Side-chain replacements in a nanobody against a cupredoxin-like domain

The binder, a nanobody, covers a patch of loops and adjoining strands on a cupredoxin-like domain-containing protein from Actinomycetes. All structures and binding outcomes here are computed predictions, not measurements.

Target sequence: MALELAGSPWAASRVAQTVGFSGAPADVAAATVVGGQQMAVITARTGSYSPENVQVRSGVPTTLVVQSVGAQGCVRSFVIRGEQKVLPVHGETRVELGVLQPGRLDYACGMGMYTGVITIV

Starting binder: QVQLQESGGGLVQPGGSLRLSCAASGSISSIIAMGWYRQVPGKERELVATITSGGRTLFADSARGRFTISRGNAKNTVYLQMNNLKPEDTAVYYCWSGESPDTMDYTWGQGTQVTVSS

Residues are numbered sequentially along each chain, not by an antibody scheme. Initially the binder's three variable loops, CDR1 to CDR3, meet the target loop from Gly110 to Tyr114, while its framework reaches target Val79 and Gln84. Each variant is made from the running best, at first the starting binder, and compared with it. All replacements are in the binder.

1. Threonine 52 to tyrosine in CDR2 is paired with methionine 104 to valine in CDR3. Thr52 grazes target Met111, Gly112 and Met113, and Met104 lies against target Arg76. The variant is likely to bind far less avidly than the running best. It has no reliable placement, so crowding by the ring cannot be distinguished from lost reach at 104.

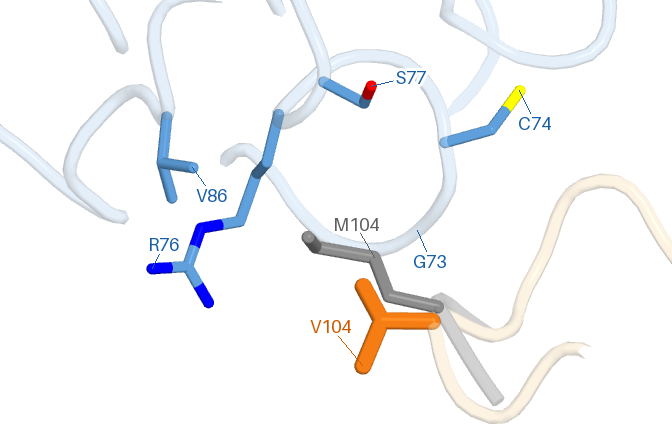
Methionine 104 to valine, laid onto the earlier pose near target Cys74, Arg76 and Val86, with the old side chain gray, the new one orange and target residues blue. The close-ups each come from a single predicted structure, whose polar contacts are dashed; the text goes by what most predictions agree on, which may be fewer bonds.

2. Tryptophan 96 to glutamine and glycine 98 to aspartate both alter CDR3. Trp96 rests on target Gly110 and Met111, which Gly98 also brushes. The modelled complex appears much less stable than the running best. Its arrangement is uncertain, but removing an aromatic ring and adding a charge plausibly leaves the nonpolar methionine poorly housed.

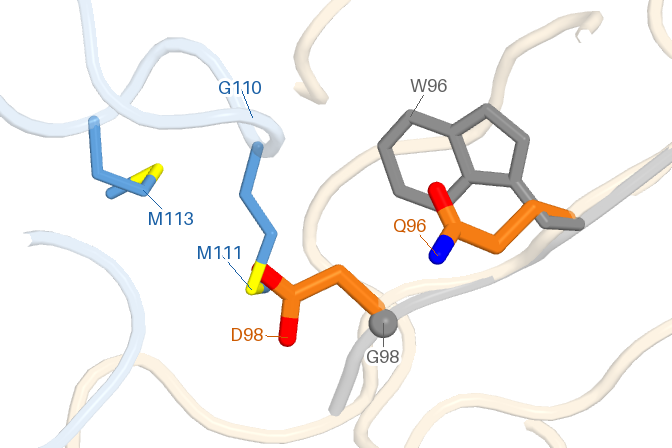
Tryptophan 96 to glutamine and glycine 98 to aspartate, laid onto the earlier pose beside target Gly110, Met111 and Met113.

3. Threonine 50 to isoleucine in CDR2 accompanies tyrosine 106 to valine in CDR3. Both original residues contact target Met111, and Thr50 hydrogen-bonds to the target Gly110 backbone. The variant is expected to show weaker binding than the running best. No dependable pose emerges. Isoleucine lacks the bonding hydroxyl and valine covers less surface than tyrosine, so either could be responsible.

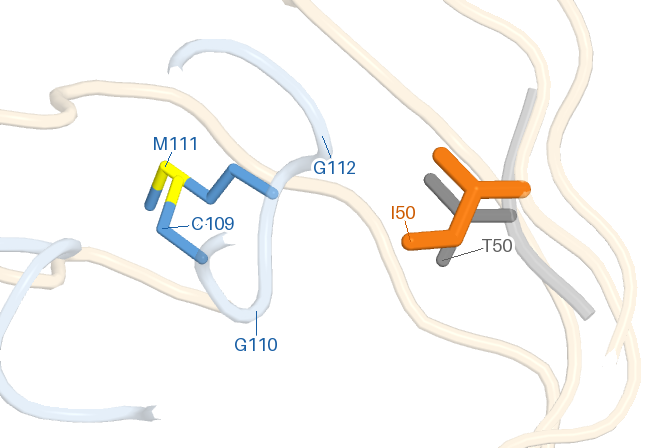
Threonine 50 to isoleucine, with target Cys109 to Gly112.

4. Alanine 33 to proline in CDR1 comes with serine 100 to tyrosine in CDR3. Ala33 sits against target Met111, which Ser100 touches lightly. Predicted affinity declines sharply, and the binder's position becomes uncertain. Proline may distort the backbone beside the methionine, or tyrosine may be too large.

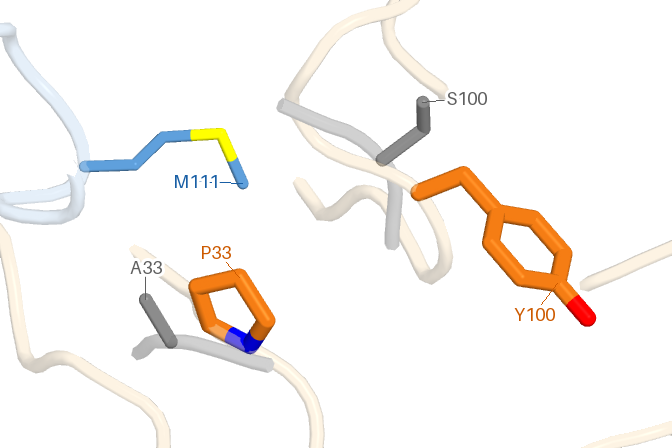
Alanine 33 to proline and serine 100 to tyrosine, with target Met111.

5. Serine 100 to asparagine and aspartate 102 to glutamate both lie in CDR3. Ser100 skims target Met111, and Asp102 skims target Thr46, Gly73 and Tyr114. The predicted effect is that binding gets neither stronger nor weaker. Asn100 still brushes Met111, and Glu102 only Gly73. Conservative changes at such marginal contacts probably alter little.

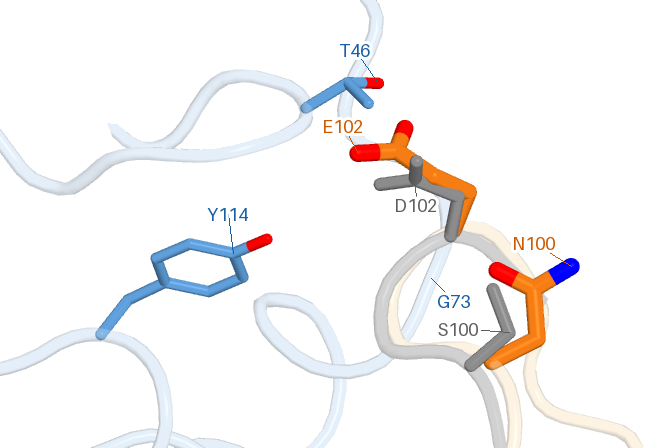
Serine 100 to asparagine and aspartate 102 to glutamate near target Thr46, Gly73 and Tyr114, with the old binder laid onto the new pose.

6. Leucine 58 to isoleucine and phenylalanine 59 to leucine are neighbours in CDR2. Leu58 grazes target Ala108 and Cys109, while Phe59 has no consistent target contact. The computed binding call is a gain. The binder repositions, with Ile58 against target Val79 and Leu59 just reaching target Gly82. Binder Asp61 settles on Gly82, and binder Asp102 meets target Thr46 and hydrogen-bonds to target Tyr114. Branched isoleucine may suit the nonpolar valine, though neither replacement is tested alone. Both are carried forward.

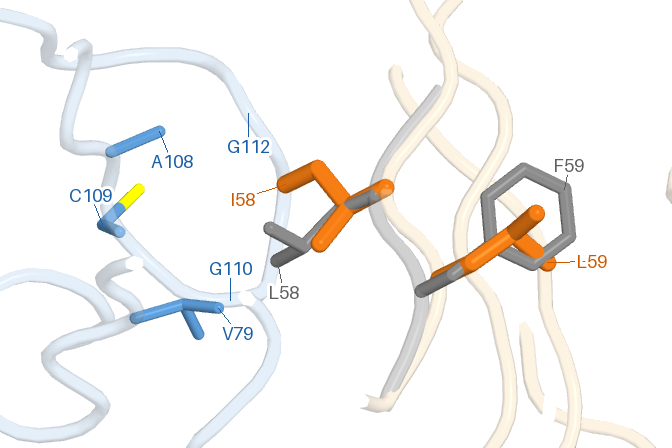
Leucine 58 to isoleucine and phenylalanine 59 to leucine near target Val79, Ala108 and Cys109, with the old binder laid onto the new pose.

7. Alanine 33 to glutamate is combined with glycine 54 to leucine in CDR2. Ala33 adjoins target Met111, whereas Gly54 makes no lasting target contact. The variant is likely to bind far less avidly than the running best. It cannot be placed reliably. A larger, charged residue may fit badly against the methionine, and leucine could also restrict CDR2.

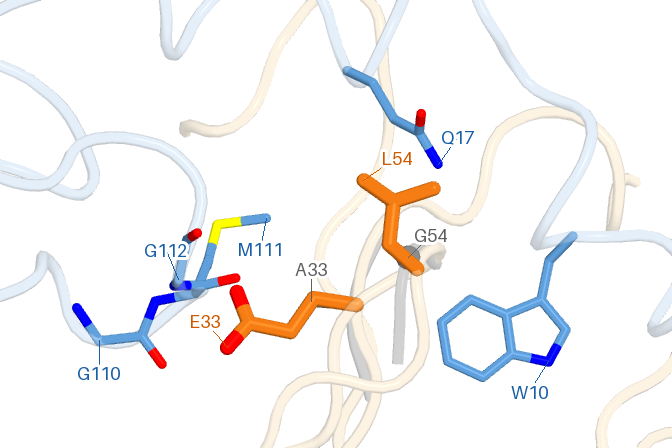
Alanine 33 to glutamate and glycine 54 to leucine, laid onto the earlier pose near target Trp10, Gln17 and Met111.

8. Isoleucine 58 to phenylalanine accompanies tyrosine 106 to alanine. Ile58 contacts target Val79, and Tyr106 contacts target Met111. The modelled complex appears much less stable than the running best. In an altered pose, Phe58 lies on target Asp106, Tyr107, Ala108 and Thr115, and binder Arg64 forms a salt bridge with that aspartate. Binder Ala106 still reaches Met111, but binder Ile32 and Ala33 leave it, and binder Tyr37 replaces Thr50 in bonding to target Gly110. The new contacts apparently cannot offset the looser enclosure of the methionine.

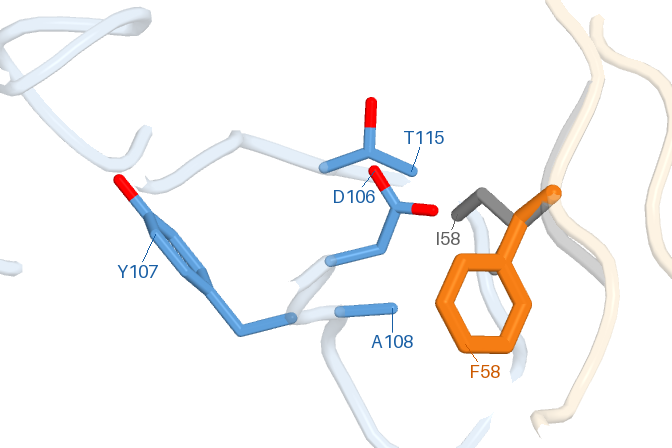
Isoleucine 58 to phenylalanine near target Asp106, Tyr107, Ala108 and Thr115, with the old binder laid onto the new pose.

9. Tyrosine 106 to leucine alone changes a residue lying against target Met111. The variant is expected to show binding on par with the running best. Leu106 keeps that contact as the binder moves. Binder Leu47 takes over target Val79 from Ile58, binder Met104 gains target Val86, and binder Asp61 loses target Gly82. A sizeable nonpolar side chain seems sufficient at 106, even without a ring.

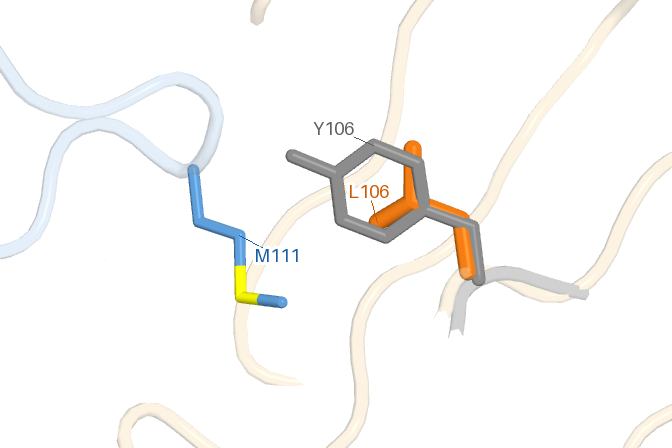
Tyrosine 106 to leucine beside target Met111, with the old binder laid onto the new pose.

10. Alanine 33 to proline is paired with threonine 103 to tyrosine in CDR3. Ala33 abuts target Met111, and Thr103 skims target Gly73 and Cys74. Predicted affinity declines steeply, with no trustworthy pose. The proline shared with variant 4 is the natural suspect, although each variant also adds a bulky tyrosine.

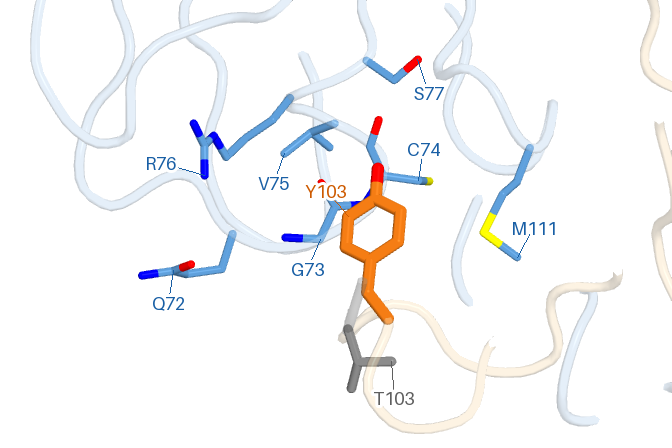
Threonine 103 to tyrosine, laid onto the earlier pose near target Gln72 to Ser77 and Met111.

11. Alanine 33 to arginine and isoleucine 58 to glutamate replace residues touching target Met111 and Val79, respectively. The predicted effect is that binding gets much weaker. The docking is unresolved, but both replacements put charge where nonpolar surfaces meet, which probably costs hydration without supplying a partner.

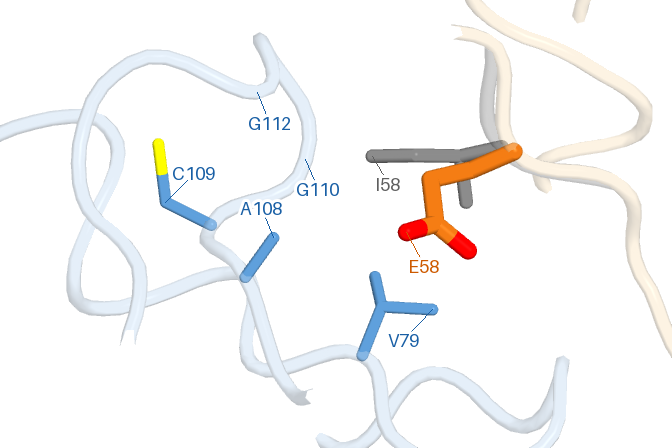
Isoleucine 58 to glutamate, laid onto the earlier pose near target Val79, Ala108 and Gly110.

12. Serine 100 to tryptophan comes with threonine 103 to histidine. Ser100 brushes target Met111, and Thr103 brushes target Gly73 and Cys74. The computed binding call is a loss. Trp100 only grazes target Arg14, Gly47 and Tyr114, and His103 finds no regular partner. The binder moves, gaining contacts with target Trp10 and Ala11 but losing the backbone hydrogen bonds from its Thr50 to target Gly110 and its Asp61 to target Gly82. The added bulk may push it off those anchors.

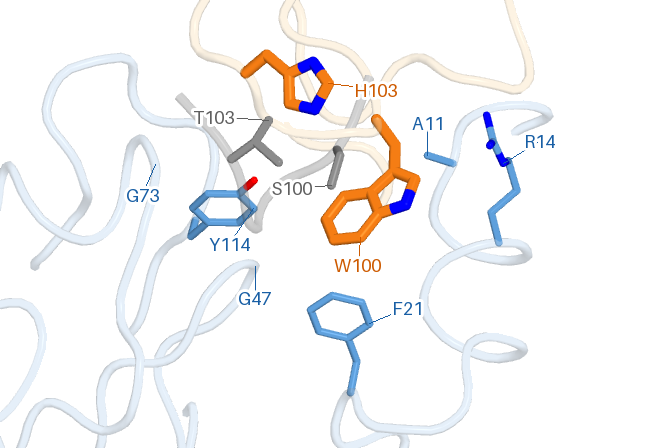
Serine 100 to tryptophan and threonine 103 to histidine, with target Arg14, Gly47, Gly73 and Tyr114.

13. Isoleucine 51 to leucine in CDR2 accompanies glycine 98 to phenylalanine. Ile51 has no persistent target contact, while Gly98 just reaches target Met111. The variant is likely to bind far less avidly than the running best. No credible pose results. Together with variant 2, this suggests little room for a side chain at 98, though neither variant isolates it.

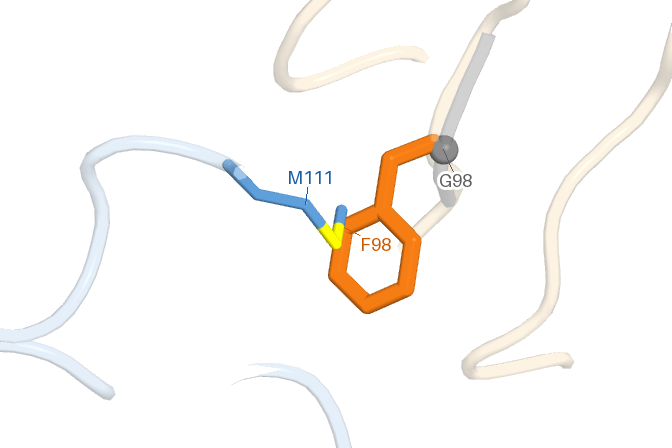
Glycine 98 to phenylalanine, laid onto the earlier pose beside target Met111.

14. Serine 53 to glycine alters a CDR2 residue without a regular target partner. The modelled complex appears as stable as the running best. The Gly53 backbone hydrogen-bonds to target Ser8, but this peripheral bond seems to add little.

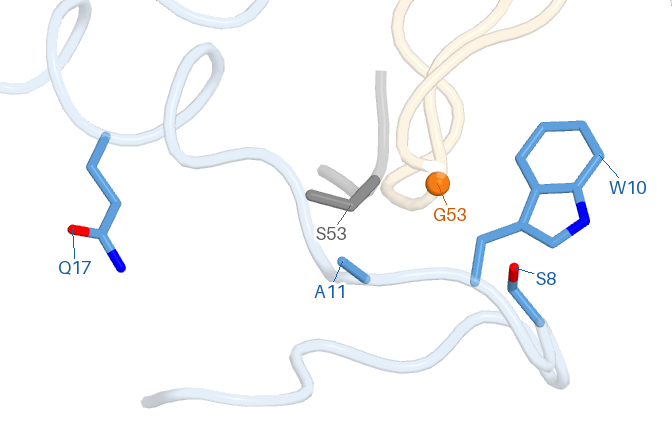
Serine 53 to glycine, with target Ser8, Trp10, Ala11 and Gln17.

15. Serine 29 to histidine in CDR1 is combined with aspartate 102 to threonine. Ser29 makes no consistent target contact, whereas Asp102 lies against target Thr46 and hydrogen-bonds to target Tyr114. The variant is expected to show much weaker binding than the running best. Its placement is uncertain. Since glutamate is tolerated in variant 5, losing the acidic group may matter, but the histidine cannot be excluded.

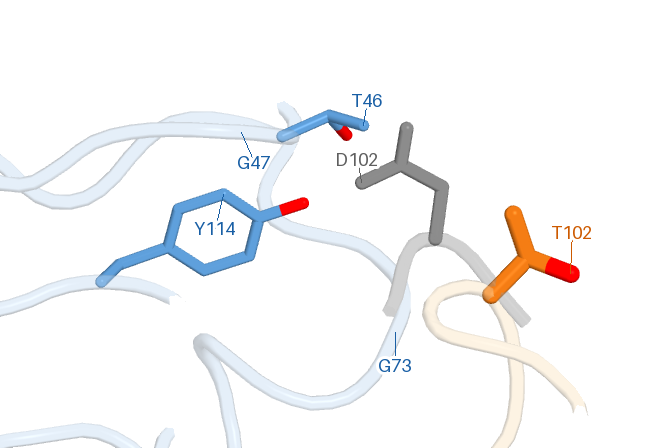
Aspartate 102 to threonine, with target Thr46, Gly47, Gly73 and Tyr114.

16. Threonine 52 to asparagine changes a residue now resting on target Gly112 and Met113. Predicted affinity improves. Asn52 hydrogen-bonds to the backbone of target Met111 and Gly112, while binder Arg56 and Ile58 settle against target Gly112 and Gly110, respectively. The small amide appears well matched to this exposed loop backbone, enough to outweigh binder Asp102 losing target Thr46 and Tyr114. The replacement is carried forward.

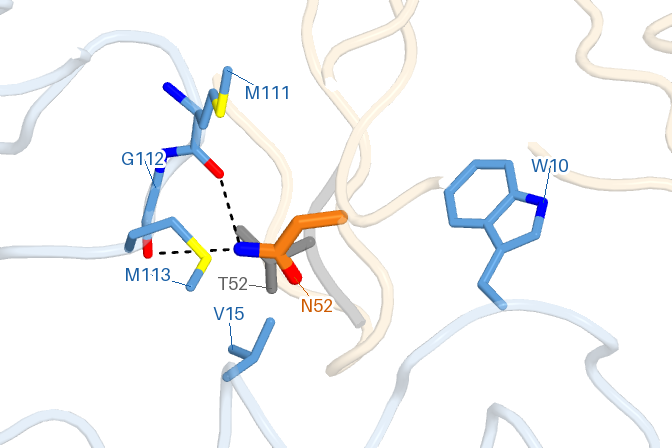
Threonine 52 to asparagine, with target Met111, Gly112 and Met113.

17. Asparagine 52 to threonine is paired with serine 53 to asparagine. Asn52 bonds to the target Met111 and Gly112 backbone, and Ser53 now contacts target Trp10 and bonds to the target Ala11 backbone. The predicted effect is that binding gets weaker. In a changed pose, Thr52 rests on target Gly112 and Met113 without those bonds, and Asn53 merely brushes Met113. Binder Asp102 regains its partners, but binder Leu47, Ile58 and Met104 lose contacts. Given variant 16, removing the amide at 52 probably contributes.

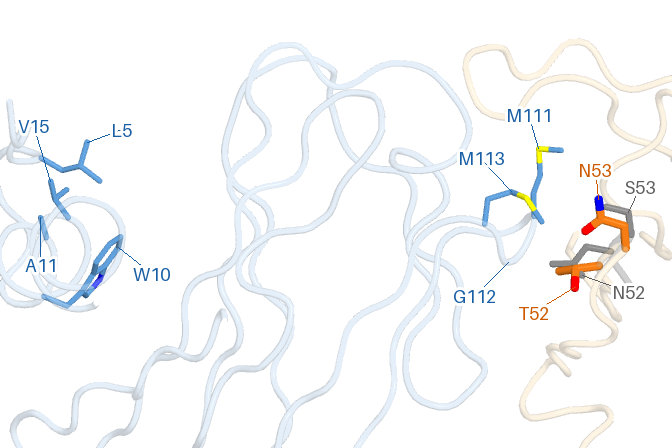
Asparagine 52 to threonine and serine 53 to asparagine, with target Trp10, Ala11 and Met111 to Met113.

18. Glycine 54 to arginine accompanies serine 100 to asparagine. Gly54 skims target Val15, and Ser100 skims target Met111. The computed binding call is a gain. Arg54 has no steady partner and Asn100 still only brushes Met111, so their own contacts do not explain it. Elsewhere, binder Asn52 adds contact with target Met113 and binder Asp102 recovers target Thr46 and Tyr114, while binder Leu47 and Met104 lose target Gln84 and Arg76, respectively. Both replacements are carried forward.

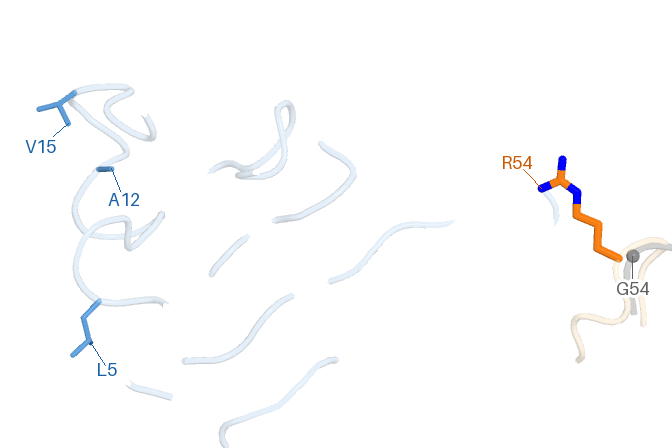
Glycine 54 to arginine, with target Leu5, Ala12 and Val15.

19. Asparagine 100 to serine comes with tyrosine 106 to alanine. Asn100 touches target Met111 lightly, and Tyr106 lies against it. The variant is likely to bind far less avidly than the running best. Neither new residue holds a target contact, and the displaced binder loses the contacts of its Asp61 with target Gly82 and its Pro101 with target Met113. Because earlier designs accommodate serine at 100, lost bulk at 106 is the likelier cause, consistent with variants 3, 8 and 9.

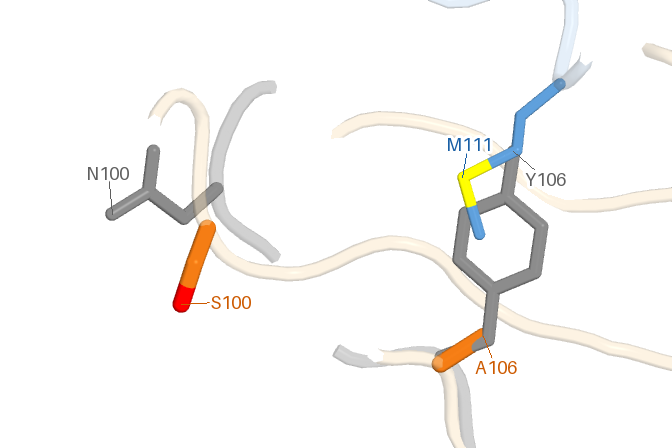
Asparagine 100 to serine and tyrosine 106 to alanine beside target Met111, with the old binder laid onto the new pose.

The overall best is variant 18, which differs from the start at Asn52, Arg54, Ile58, Leu59 and Asn100. Its interface is modelled with confidence, and its predicted binding is far stronger than that of the starting binder.

Final binder: QVQLQESGGGLVQPGGSLRLSCAASGSISSIIAMGWYRQVPGKERELVATINSRGRTILADSARGRFTISRGNAKNTVYLQMNNLKPEDTAVYYCWSGENPDTMDYTWGQGTQVTVSS

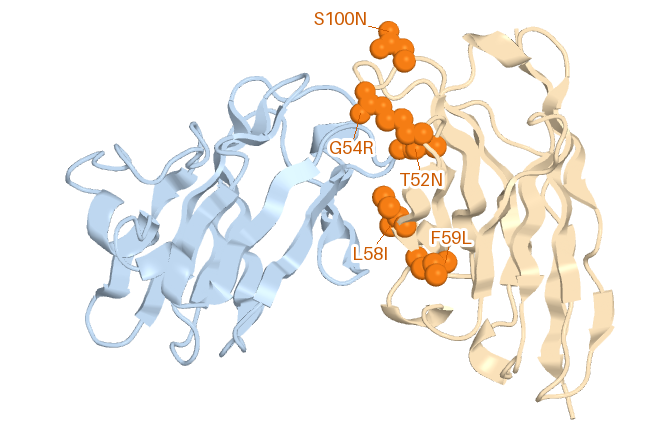
The whole final complex, with the target pale blue, the binder pale orange and side chains that differ from the start as orange spheres.

The predictions favor a binder that encloses target Met111 in largely nonpolar side chains, here Ile32, Ala33, Thr50, Trp96 and Tyr106. Position 106 appears to need bulk, with leucine serving as well as tyrosine, while 33 and 98 seem best kept small. The backbone of the same target loop calls for compact polar partners: binder Thr50 for Gly110 and, best supported of all, binder Asn52 for Met111 and Gly112.

Around this centre, the predictions favor an aliphatic residue at binder position 58 and an acidic one at 102, facing target Tyr114. The final design also retains hydrogen bonds from binder Tyr37 to target Gln84, and between the backbones of binder Asp61 and target Gly82 and of binder Pro101 and target Cys74. The changes to avoid, all inferred from paired replacements, are charge or proline beside target Met111, shrinking binder 96 or 106, and large rings at binder 52, 58, 98, 100 or 103.